Mutational analysis of a minibinder against a TetR-type domain protein

The starting design was a 64-residue, three-helix minibinder modelled against an HTH TetR-type domain-containing protein from Actinomycetes. All structures and effects on binding were computed by structure prediction, and are plausible estimates rather than measurements.

Target sequence: MRADAARNLELVLTTGARMLAEDPATSIAAIAAEAGVDRRTVYRRFTSREELLTAVYQARLDAIEAAIEAARLREAPVPVALYQYVQGIVRVNRTWPTEVSRMRSDPEIWARRQRAVEEVDRFLKRATYEGFLRAGLPARWPGSVLGALVRLSTKDLSVLNDVQAADVIVDTFLRALGTASSLDRREW

Starting design: MSYYKKGIVVWSKLDYDKLSKEDIKFVNKAAYKYHKRVIGGNLSEEEKKKADEIREEINKIAAR

Backbone model:
């Protein structure tokens, strides 16, 4: 794919993600106009709204997978990995604010989403095993809580930059689910 | 270099797989307290001193 075509594709997908999050009825023509890309070029690439929406979800999943890899969830100290992960997903949610549940009928997209969820859950199990998070919670609960908090980043925390939003989210998460020893600030 | 970035450099020196369970608990606690202290920027001189102390302790662990 030529560099011009790749840039136009990215503009269409990010613009589409934003506009479809605001109005799910948004047309391909409206997206092309807002992205500054000739609508014939867009229609050659996407013959239906469903194709465009599929491409948006694929790009969002690519970004999620990249954020997970960058956080080094298996290798880094738990709080470093947690901050890096949350900061990365805040950035993903702000670039790709599209609600995902409507793509349950696409088995490849759904499977990629579930694998990402599982990787984060394994990390949170490591955090629990190391004594950073409290034990005895339902297996999916830490991941569900963290996901819910991160989803607030595009609305309730929109005045904060990615680092500040991650700080608020991680602080809230750890006050709810962190162990007392992990929260003791008096030593430093 | 910012205090945030100084922390990232220090954490990257750790071989987390070689740390004892006790060292892991210490490092996790230290990393959390460091990030909370530096993430907002505009550190007082006291906050800078405490952040420097945390990085020095982790450097000792990384050098083992």
């Amino acid at each position: 794919m030529r560099a011009d075509a790749a840039r136009n594709l990215e503009l269409v997908l990010t613009t589409g993600a934003r506009m479809l999050a605001e109005d799910p009825a948004t047309s391909i023509a409206a997206i092309a106009a807002e992205a500054g890309v000739d609508r014939r070029t867009v229609y050659r690439r996407f013959t239906s709204r469903e194709e465009l929406l599929t491409a948006v979800y694929q790009a969002r999943l690519d970004a999620i997978e990249a954020a997970i890899e960058a956080a080094r969830l298996r290798e880094a100290p738990v709080p470093v990995a947690l901050y890096q992960y949350v900061q990365g997903i805040v950035r993903v949610n702000r670039t790709w604010p599209t609600e995902v549940s409507r793509m349950r009928s696409d088995p490849e997209i759904w499977a990629r989403r579930q694998r990402a969820v599982e990787e984060v859950d394994r990390f949170l199990k490591r955090a629990t095993y190391e004594g950073f998070l409290r034990a005895g919670l339902p297996a999916r609960w830490p991941g569900s809580v963290l996901g819910a908090l991160v989803r607030l980043s595009t609305k309730d925390l929109s005045v904060l930059n990615d680092v500040q939003a991650a700080d608020v989210i991680v602080d809230t998460f750890l006050r709810a689910l962190g162990t007392a020893s992990s929260l003791d600030r008096r030593e430093w | 270099m910012s205090y945030y970035k100084k922390g990232i450099v220090v954490w990257s020196k750790l071989d987390y797989d070689k740390l004892s369970k006790e060292d892991i608990k210490f490092v996790n606690k230290a990393a959390y307290k460091y990030h909370k202290r530096v993430i907002g920027g505009n550190l007082s001189e006291e906050e800078k001193k405490k952040a420097d102390e945390i990085r020095e302790e982790i450097n000792k662990i990384a050098a083992r």

The binder's second helix lay across the target's Pro77, Pro79, Tyr83, Glu130 and Phe132 and met its C-terminal tail. The first helix touched target Val80 and Gln84, and the third touched target Trp188. Each trial mutated the working design, meaning the best design up to that point.

Trial 1. Ser12Asn was combined with Lys33Val. Ser12, in helix 1, had no stable contact, while Lys33, in helix 2, rested against target Arg185 and Trp188. Predicted binding after these mutations was stronger, and both were carried forward. Asn12 hydrogen-bonded to target Arg72, and Val33 kept the lysine's contacts. The added bond, the removal of a positive charge beside an arginine, or both may have helped.

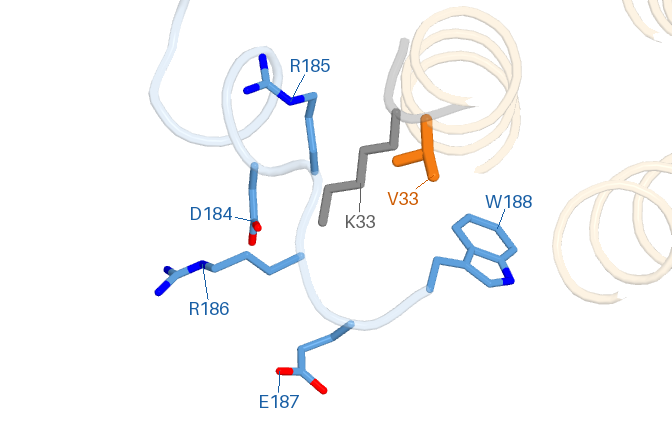
Lys33Val beside target Arg185 and Trp188, with the old side chain in gray, the new one in orange and target residues in blue. In every panel, a dashed line is a polar contact in that particular model; the text follows the consensus of the predictions, so the two can differ.

Trial 2. Leu14Ile was paired with Asn28Asp. Leu14, in a loop, had no persistent contact. Asn28, in helix 2, hydrogen-bonded to the target's Val78 backbone and Glu130 and touched Pro79 and Phe132. Relative to the working design, predicted binding was far weaker, and no reliable pose emerged. Aspartate lacks the amide hydrogen-bond donor and would face a negative glutamate, a plausible cause, although Leu14Ile may have contributed.

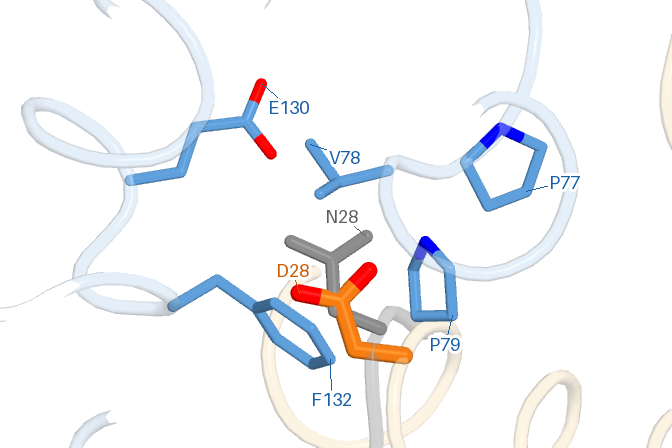
Asn28Asp overlaid on the earlier pose, near target Val78, Pro79, Glu130 and Phe132.

Trial 3. Val27Ile altered a helix 2 residue lying against target Pro77. In the modelled complex, the variant bound far less favorably than the working design and could not be placed with confidence. Isoleucine adds only a methylene group, which suggested a tight fit at this proline.

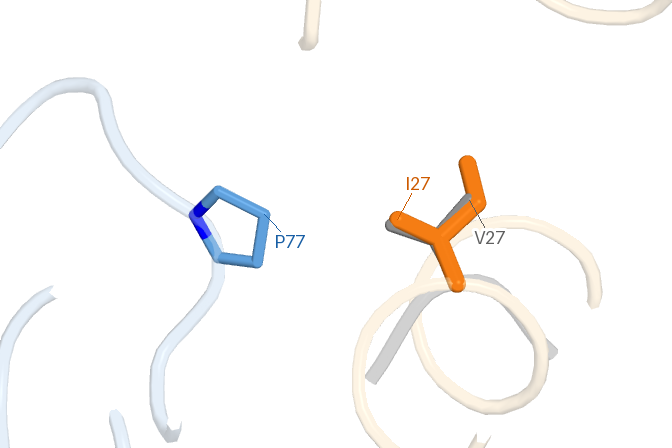
Val27Ile overlaid on the earlier pose, beside target Pro77.

Trial 4. Tyr4Arg was made with Leu14Val. Tyr4, in helix 1, leaned on and hydrogen-bonded to target Gln84, whereas Leu14 had no lasting contact. The predicted effect on binding was strongly unfavorable, leaving the pose uncertain. A flexible, charged arginine may have substituted poorly for the ring, or valine may have disturbed the loop.

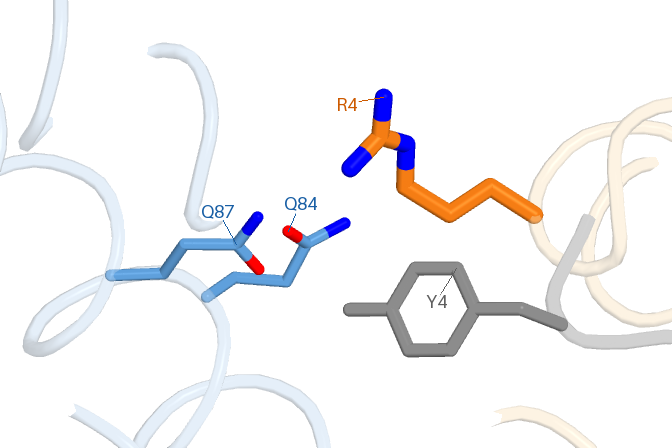
Tyr4Arg overlaid on the earlier pose, near target Gln84 and Gln87.

Trial 5. Asn59Asp changed a helix 3 residue with no regular target contact. Binding after this mutation was predicted to be much stronger, and it joined the working design. Asp59 also stayed clear of the target. Elsewhere, binder Lys29 gained a hydrogen bond to the target's Asp184 backbone and contact with Trp188. Binder Tyr4 lost its packing against target Gln84, and binder Tyr32 and Ile39 lost theirs against target Tyr83. The benefit was presumably indirect, and these contacts did not clearly explain its size.

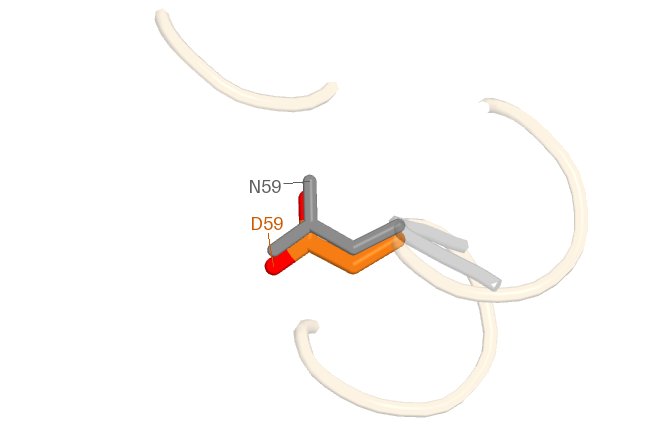
Asn59Asp, with no target residue close enough to be drawn.

Trial 6. Leu14Asn accompanied Tyr32Gly. Leu14 now grazed target Pro77, and Tyr32, in helix 2, sat among target Pro79, Phe132, Leu174, Leu183 and Arg185. Against the working design, computed binding was far weaker, with no dependable pose. Glycine would empty this largely hydrophobic pocket and loosen the helix, though the loop mutation could have added to the loss.

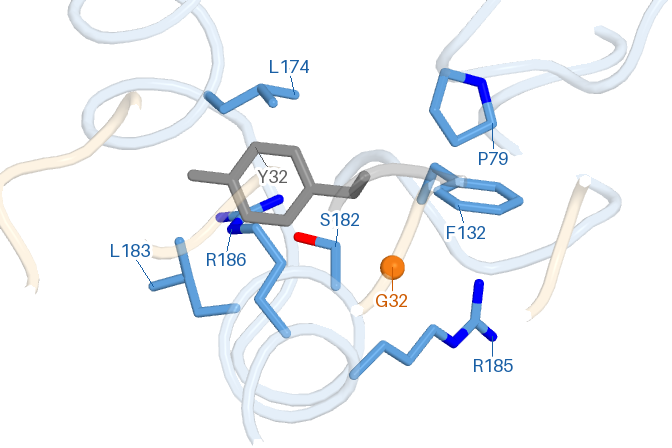
Tyr32Gly among target Pro79, Phe132, Leu174, Leu183 and Arg185.

Trial 7. Ile8His was combined with Ile24Asn. Ile8, in helix 1, brushed target Val80 and Gln84, and Ile24, in helix 2, lay against target Glu130. The variant was predicted to bind much less favorably than the working design, and its position was unresolved. Both mutations replaced nonpolar surface with polar groups, so either may have weakened packing.

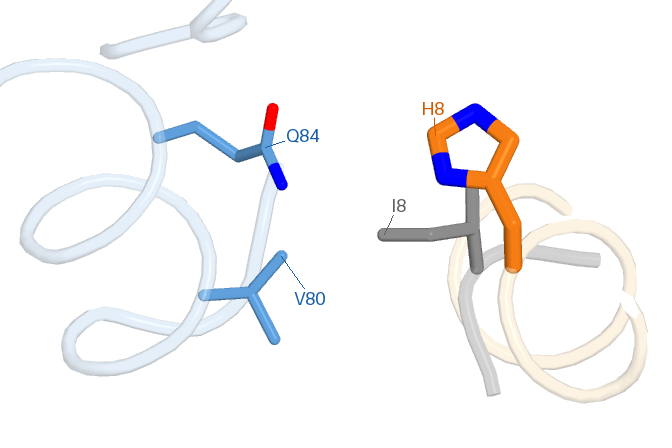
Ile8His overlaid on the earlier pose, near target Val80 and Gln84.

Trial 8. Asp23Glu, in helix 2, was paired with Glu57Met, in helix 3. Neither original residue consistently touched the target. The computed effect on binding was favorable, and both mutations were retained. Glu23 made no stable contact, while Met57 lightly touched target Trp188. Binder Ile8, Leu14 and Lys29 settled against target Gln84, Pro77 and Ser182, respectively. Methionine may have suited the nearby indole, and glutamate favors helices more than aspartate does, but their contributions were not separated.

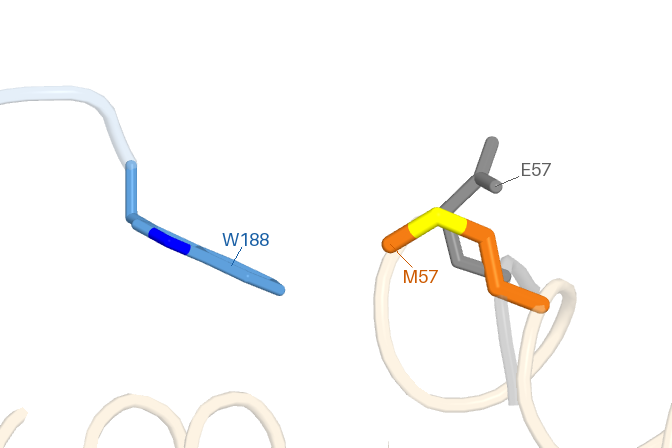
Glu57Met near target Trp188.

Trial 9. Lys29Asn and Ala31Tyr both fell in helix 2. Lys29 hydrogen-bonded to the target backbone at Ser181 and Asp184 and touched Ser182 and Trp188, while Ala31 met target Pro79. Modelled binding after these mutations was far weaker, and no credible pose was found. Asparagine was probably too short to reach the tail's backbone, and tyrosine may have been too bulky for the alanine's place.

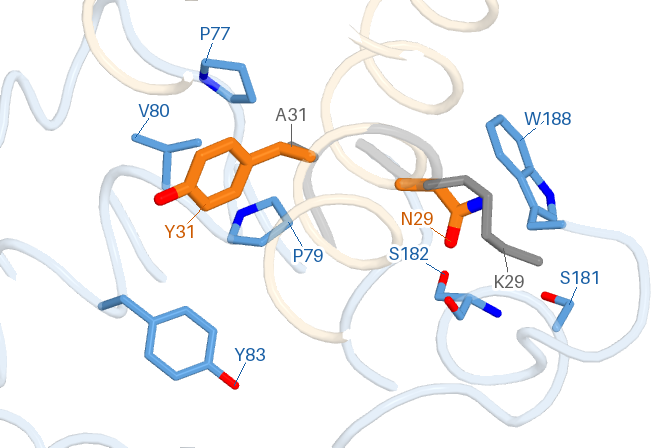
Ala31Tyr and Lys29Asn overlaid on the earlier pose, near target Pro79, Ser181, Ser182 and Trp188.

Trial 10. Val9Glu was made with Ile39Gln. Val9, in helix 1, had no stable contact, and Ile39, in helix 2, rested on target Val163 and Asp167. Compared with the working design, predicted binding was much weaker. Glu9 remained off the target, while Gln39 touched and hydrogen-bonded to Asp167 but left Val163. Binder Met57 moved closer against target Trp188, whereas binder Leu14 and Lys29 lost contact with target Pro77 and Ser182. The new hydrogen bond may have been poor compensation for hydrophobic packing, although Val9Glu was also present.

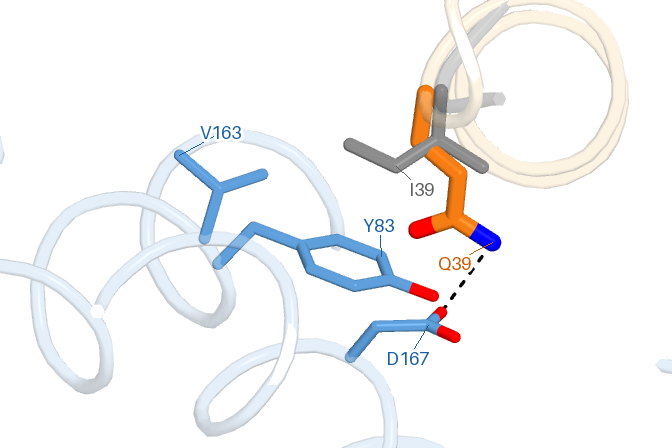
Ile39Gln near target Tyr83, Val163 and Asp167.

Trial 11. Tyr32Asn was combined with Val33Leu. Tyr32 filled the pocket around target Phe132, and Val33 touched target Arg185 and Trp188. In the prediction, the variant bound far less favorably than the working design and had no well-defined pose. A small, polar asparagine would fill the pocket poorly, and the larger leucine might have crowded the tail.

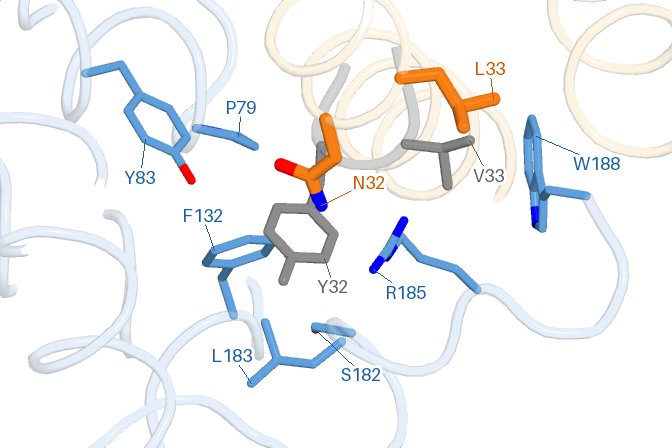
Tyr32Asn and Val33Leu overlaid on the earlier pose, near target Pro79, Phe132, Arg185 and Trp188.

Trial 12. Lys25Arg was paired with Tyr32Phe. Lys25, in helix 2, only skimmed target Glu130, while Tyr32 occupied its pocket. The expected effect on binding was strongly unfavorable, and the binder could not be reliably placed. Phenylalanine lacks only the hydroxyl, which hinted that this group mattered, but an effect of Arg25 could not be excluded.

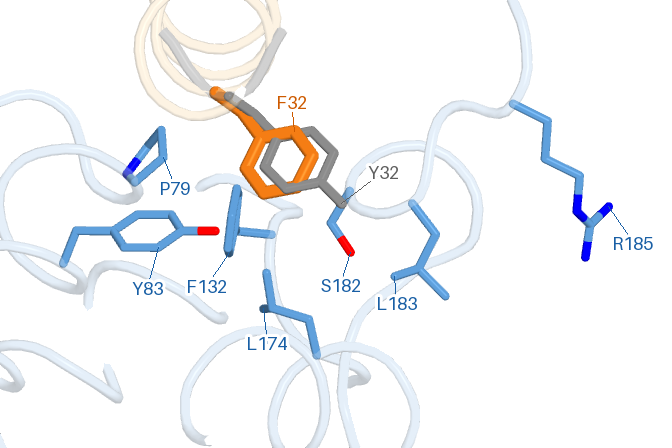
Tyr32Phe among target Pro79, Phe132, Leu174, Leu183 and Arg185.

Trial 13. Asn12Gly was made with Tyr32Phe. Asn12 touched and hydrogen-bonded to target Arg72, and Tyr32 lay in the Phe132 pocket. Predicted binding after these mutations was far weaker. The pose shifted, Gly12 lost Arg72, and Phe32 instead met target Gly131 and Phe132. Binder Leu14 and Val27 left target Pro77, and binder Asn28 lost its bond to the target's Val78 backbone. The tyrosine hydroxyl may have helped position the helix, although no hydrogen bond was identified for it and Tyr32Phe was never tested alone.

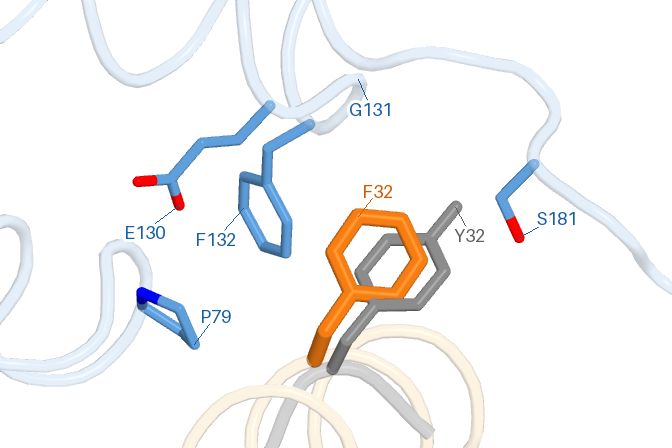
Tyr32Phe near target Pro79, Gly131 and Phe132, with the old binder overlaid on the new pose.

Trial 14. Lys29Asp accompanied His35Tyr. Lys29 bonded to the backbone of the target's tail, and His35, in helix 2, lay against target Tyr83. Beside the working design, the variant's computed binding was much weaker, without a trustworthy pose. Aspartate cannot donate the lysine's hydrogen bonds and would bring negative charge near target Asp184. The larger ring at position 35 may also have fitted poorly.

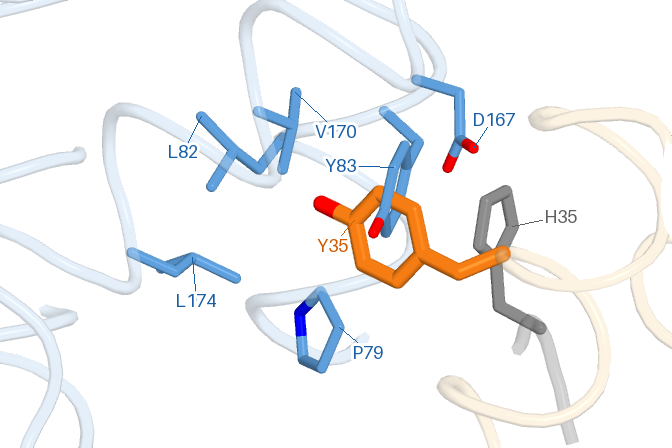
His35Tyr overlaid on the earlier pose, near target Tyr83, Asp167 and Leu174.

Trial 15. Ile39Gln was tested alone, replacing the side chain that touched target Val163 and Asp167. In the modelled complex, it bound far less favorably than the working design, and the pose was uncertain. This mutation was therefore sufficient for a large predicted loss without Val9Glu, probably because the Val163 patch favored a nonpolar partner.

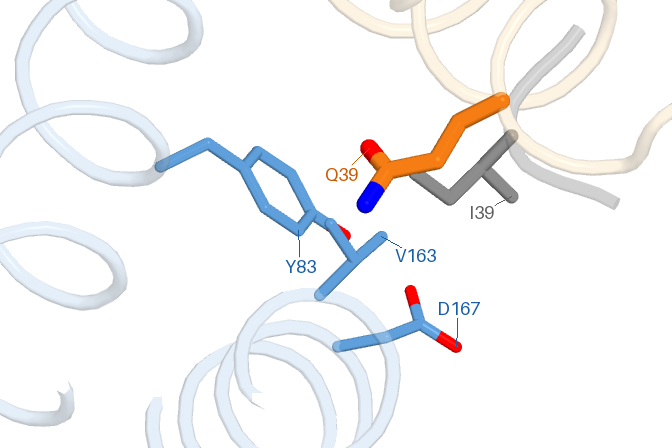
Ile39Gln beside target Tyr83, Val163 and Asp167.

Trial 16. Asn12Ser was combined with Lys29Asp. Asn12 hydrogen-bonded to target Arg72, and Lys29 to the target backbone at Ser181 and Asp184. The predicted effect on binding was strongly unfavorable, and no convincing pose resulted. Ser12 had been compatible with the starting pose, making the charge reversal the likelier cause, though it was not isolated.

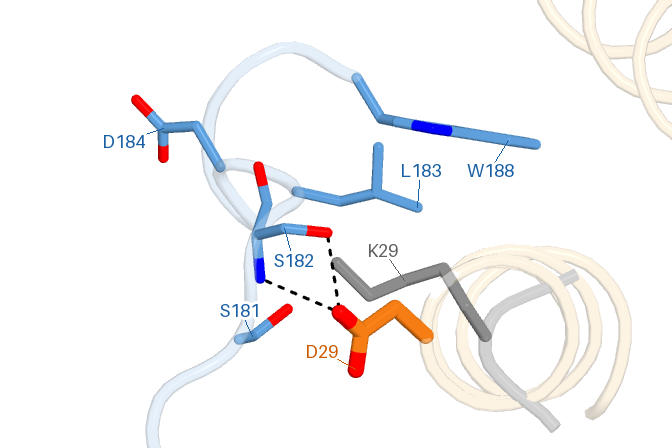
Lys29Asp near target Ser181, Ser182, Asp184 and Trp188.

Trial 17. Tyr32Glu was paired with Arg37Phe. Tyr32 filled its pocket, and Arg37, in helix 2, hydrogen-bonded to the backbone of target Trp188. Binding after these mutations was predicted to be far weaker, with the placement unresolved. Glutamate would put a charge among nonpolar residues, and phenylalanine cannot supply the arginine's hydrogen bond. Either could have accounted for the result.

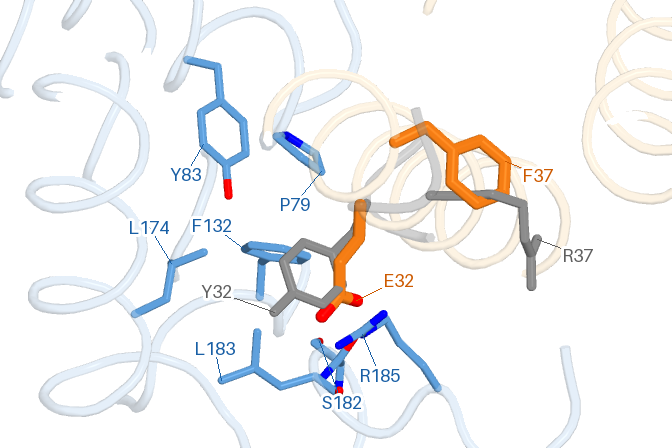
Tyr32Glu and Arg37Phe overlaid on the earlier pose, with target Pro79, Phe132, Leu174 and Arg185.

Trial 18. Tyr16Trp changed a loop residue that touched and hydrogen-bonded to target Glu130. Relative to the working design, modelled binding was much weaker. Trp16 lost Glu130 and lay against target Pro77, which binder Leu14 no longer touched. The larger ring apparently gave up a useful hydrogen bond and displaced existing packing.

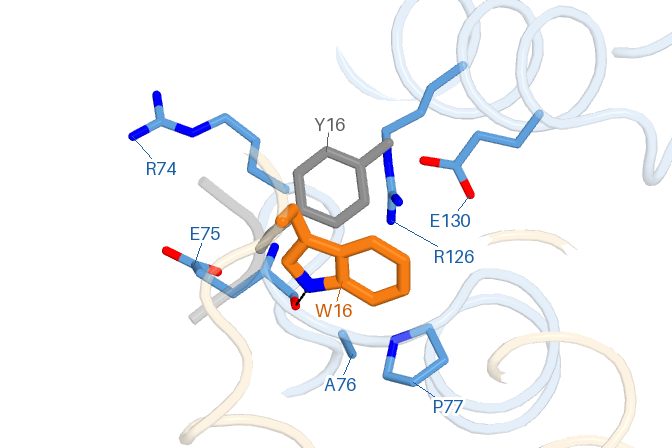
Tyr16Trp near target Pro77, Arg126 and Glu130.

The best design overall came from trial 8 and carried Ser12Asn, Asp23Glu, Lys33Val, Glu57Met and Asn59Asp. It had a confidently modelled interface and was predicted to bind far better than the starting design.

Final design: MSYYKKGIVVWNKLDYDKLSKEEIKFVNKAAYVYHKRVIGGNLSEEEKKKADEIREMIDKIAAR

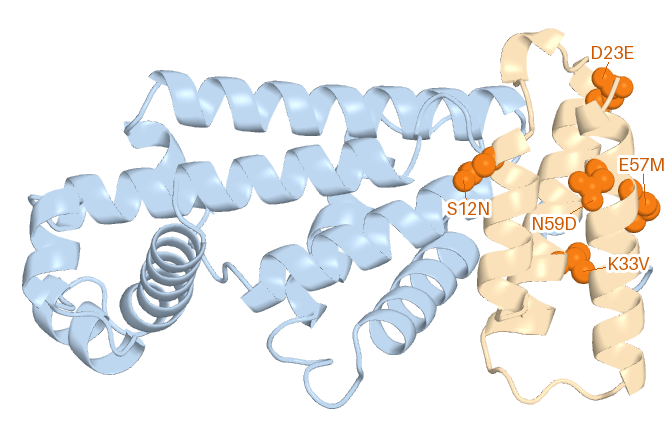
The final complex, with the target in pale blue, the binder in pale orange and side chains that differ from the start as orange spheres.

The predictions favored a closely fitted second helix on this target. Single mutations gave the clearest evidence, supporting valine at binder position 27 against target Pro77, nonpolar isoleucine at 39 against target Val163, and a hydrogen-bonding tyrosine at loop position 16 facing target Glu130. Paired mutations suggested keeping tyrosine at binder position 32 in the target's Phe132 pocket, a neutral amide at 28 bridging target Val78 and Glu130, and a long, positive donor at 29 for the tail's backbone. The favored design also placed Asn12 by target Arg72 and Val33 by target Arg185 and Trp188.

The predictions argued against extra bulk beside target Pro77, polar replacements at hydrophobic contacts and, less certainly, acidic side chains facing target Glu130 or Asp184. Predicted gains came mostly from peripheral positions, notably Asp59, with the central contacts preserved.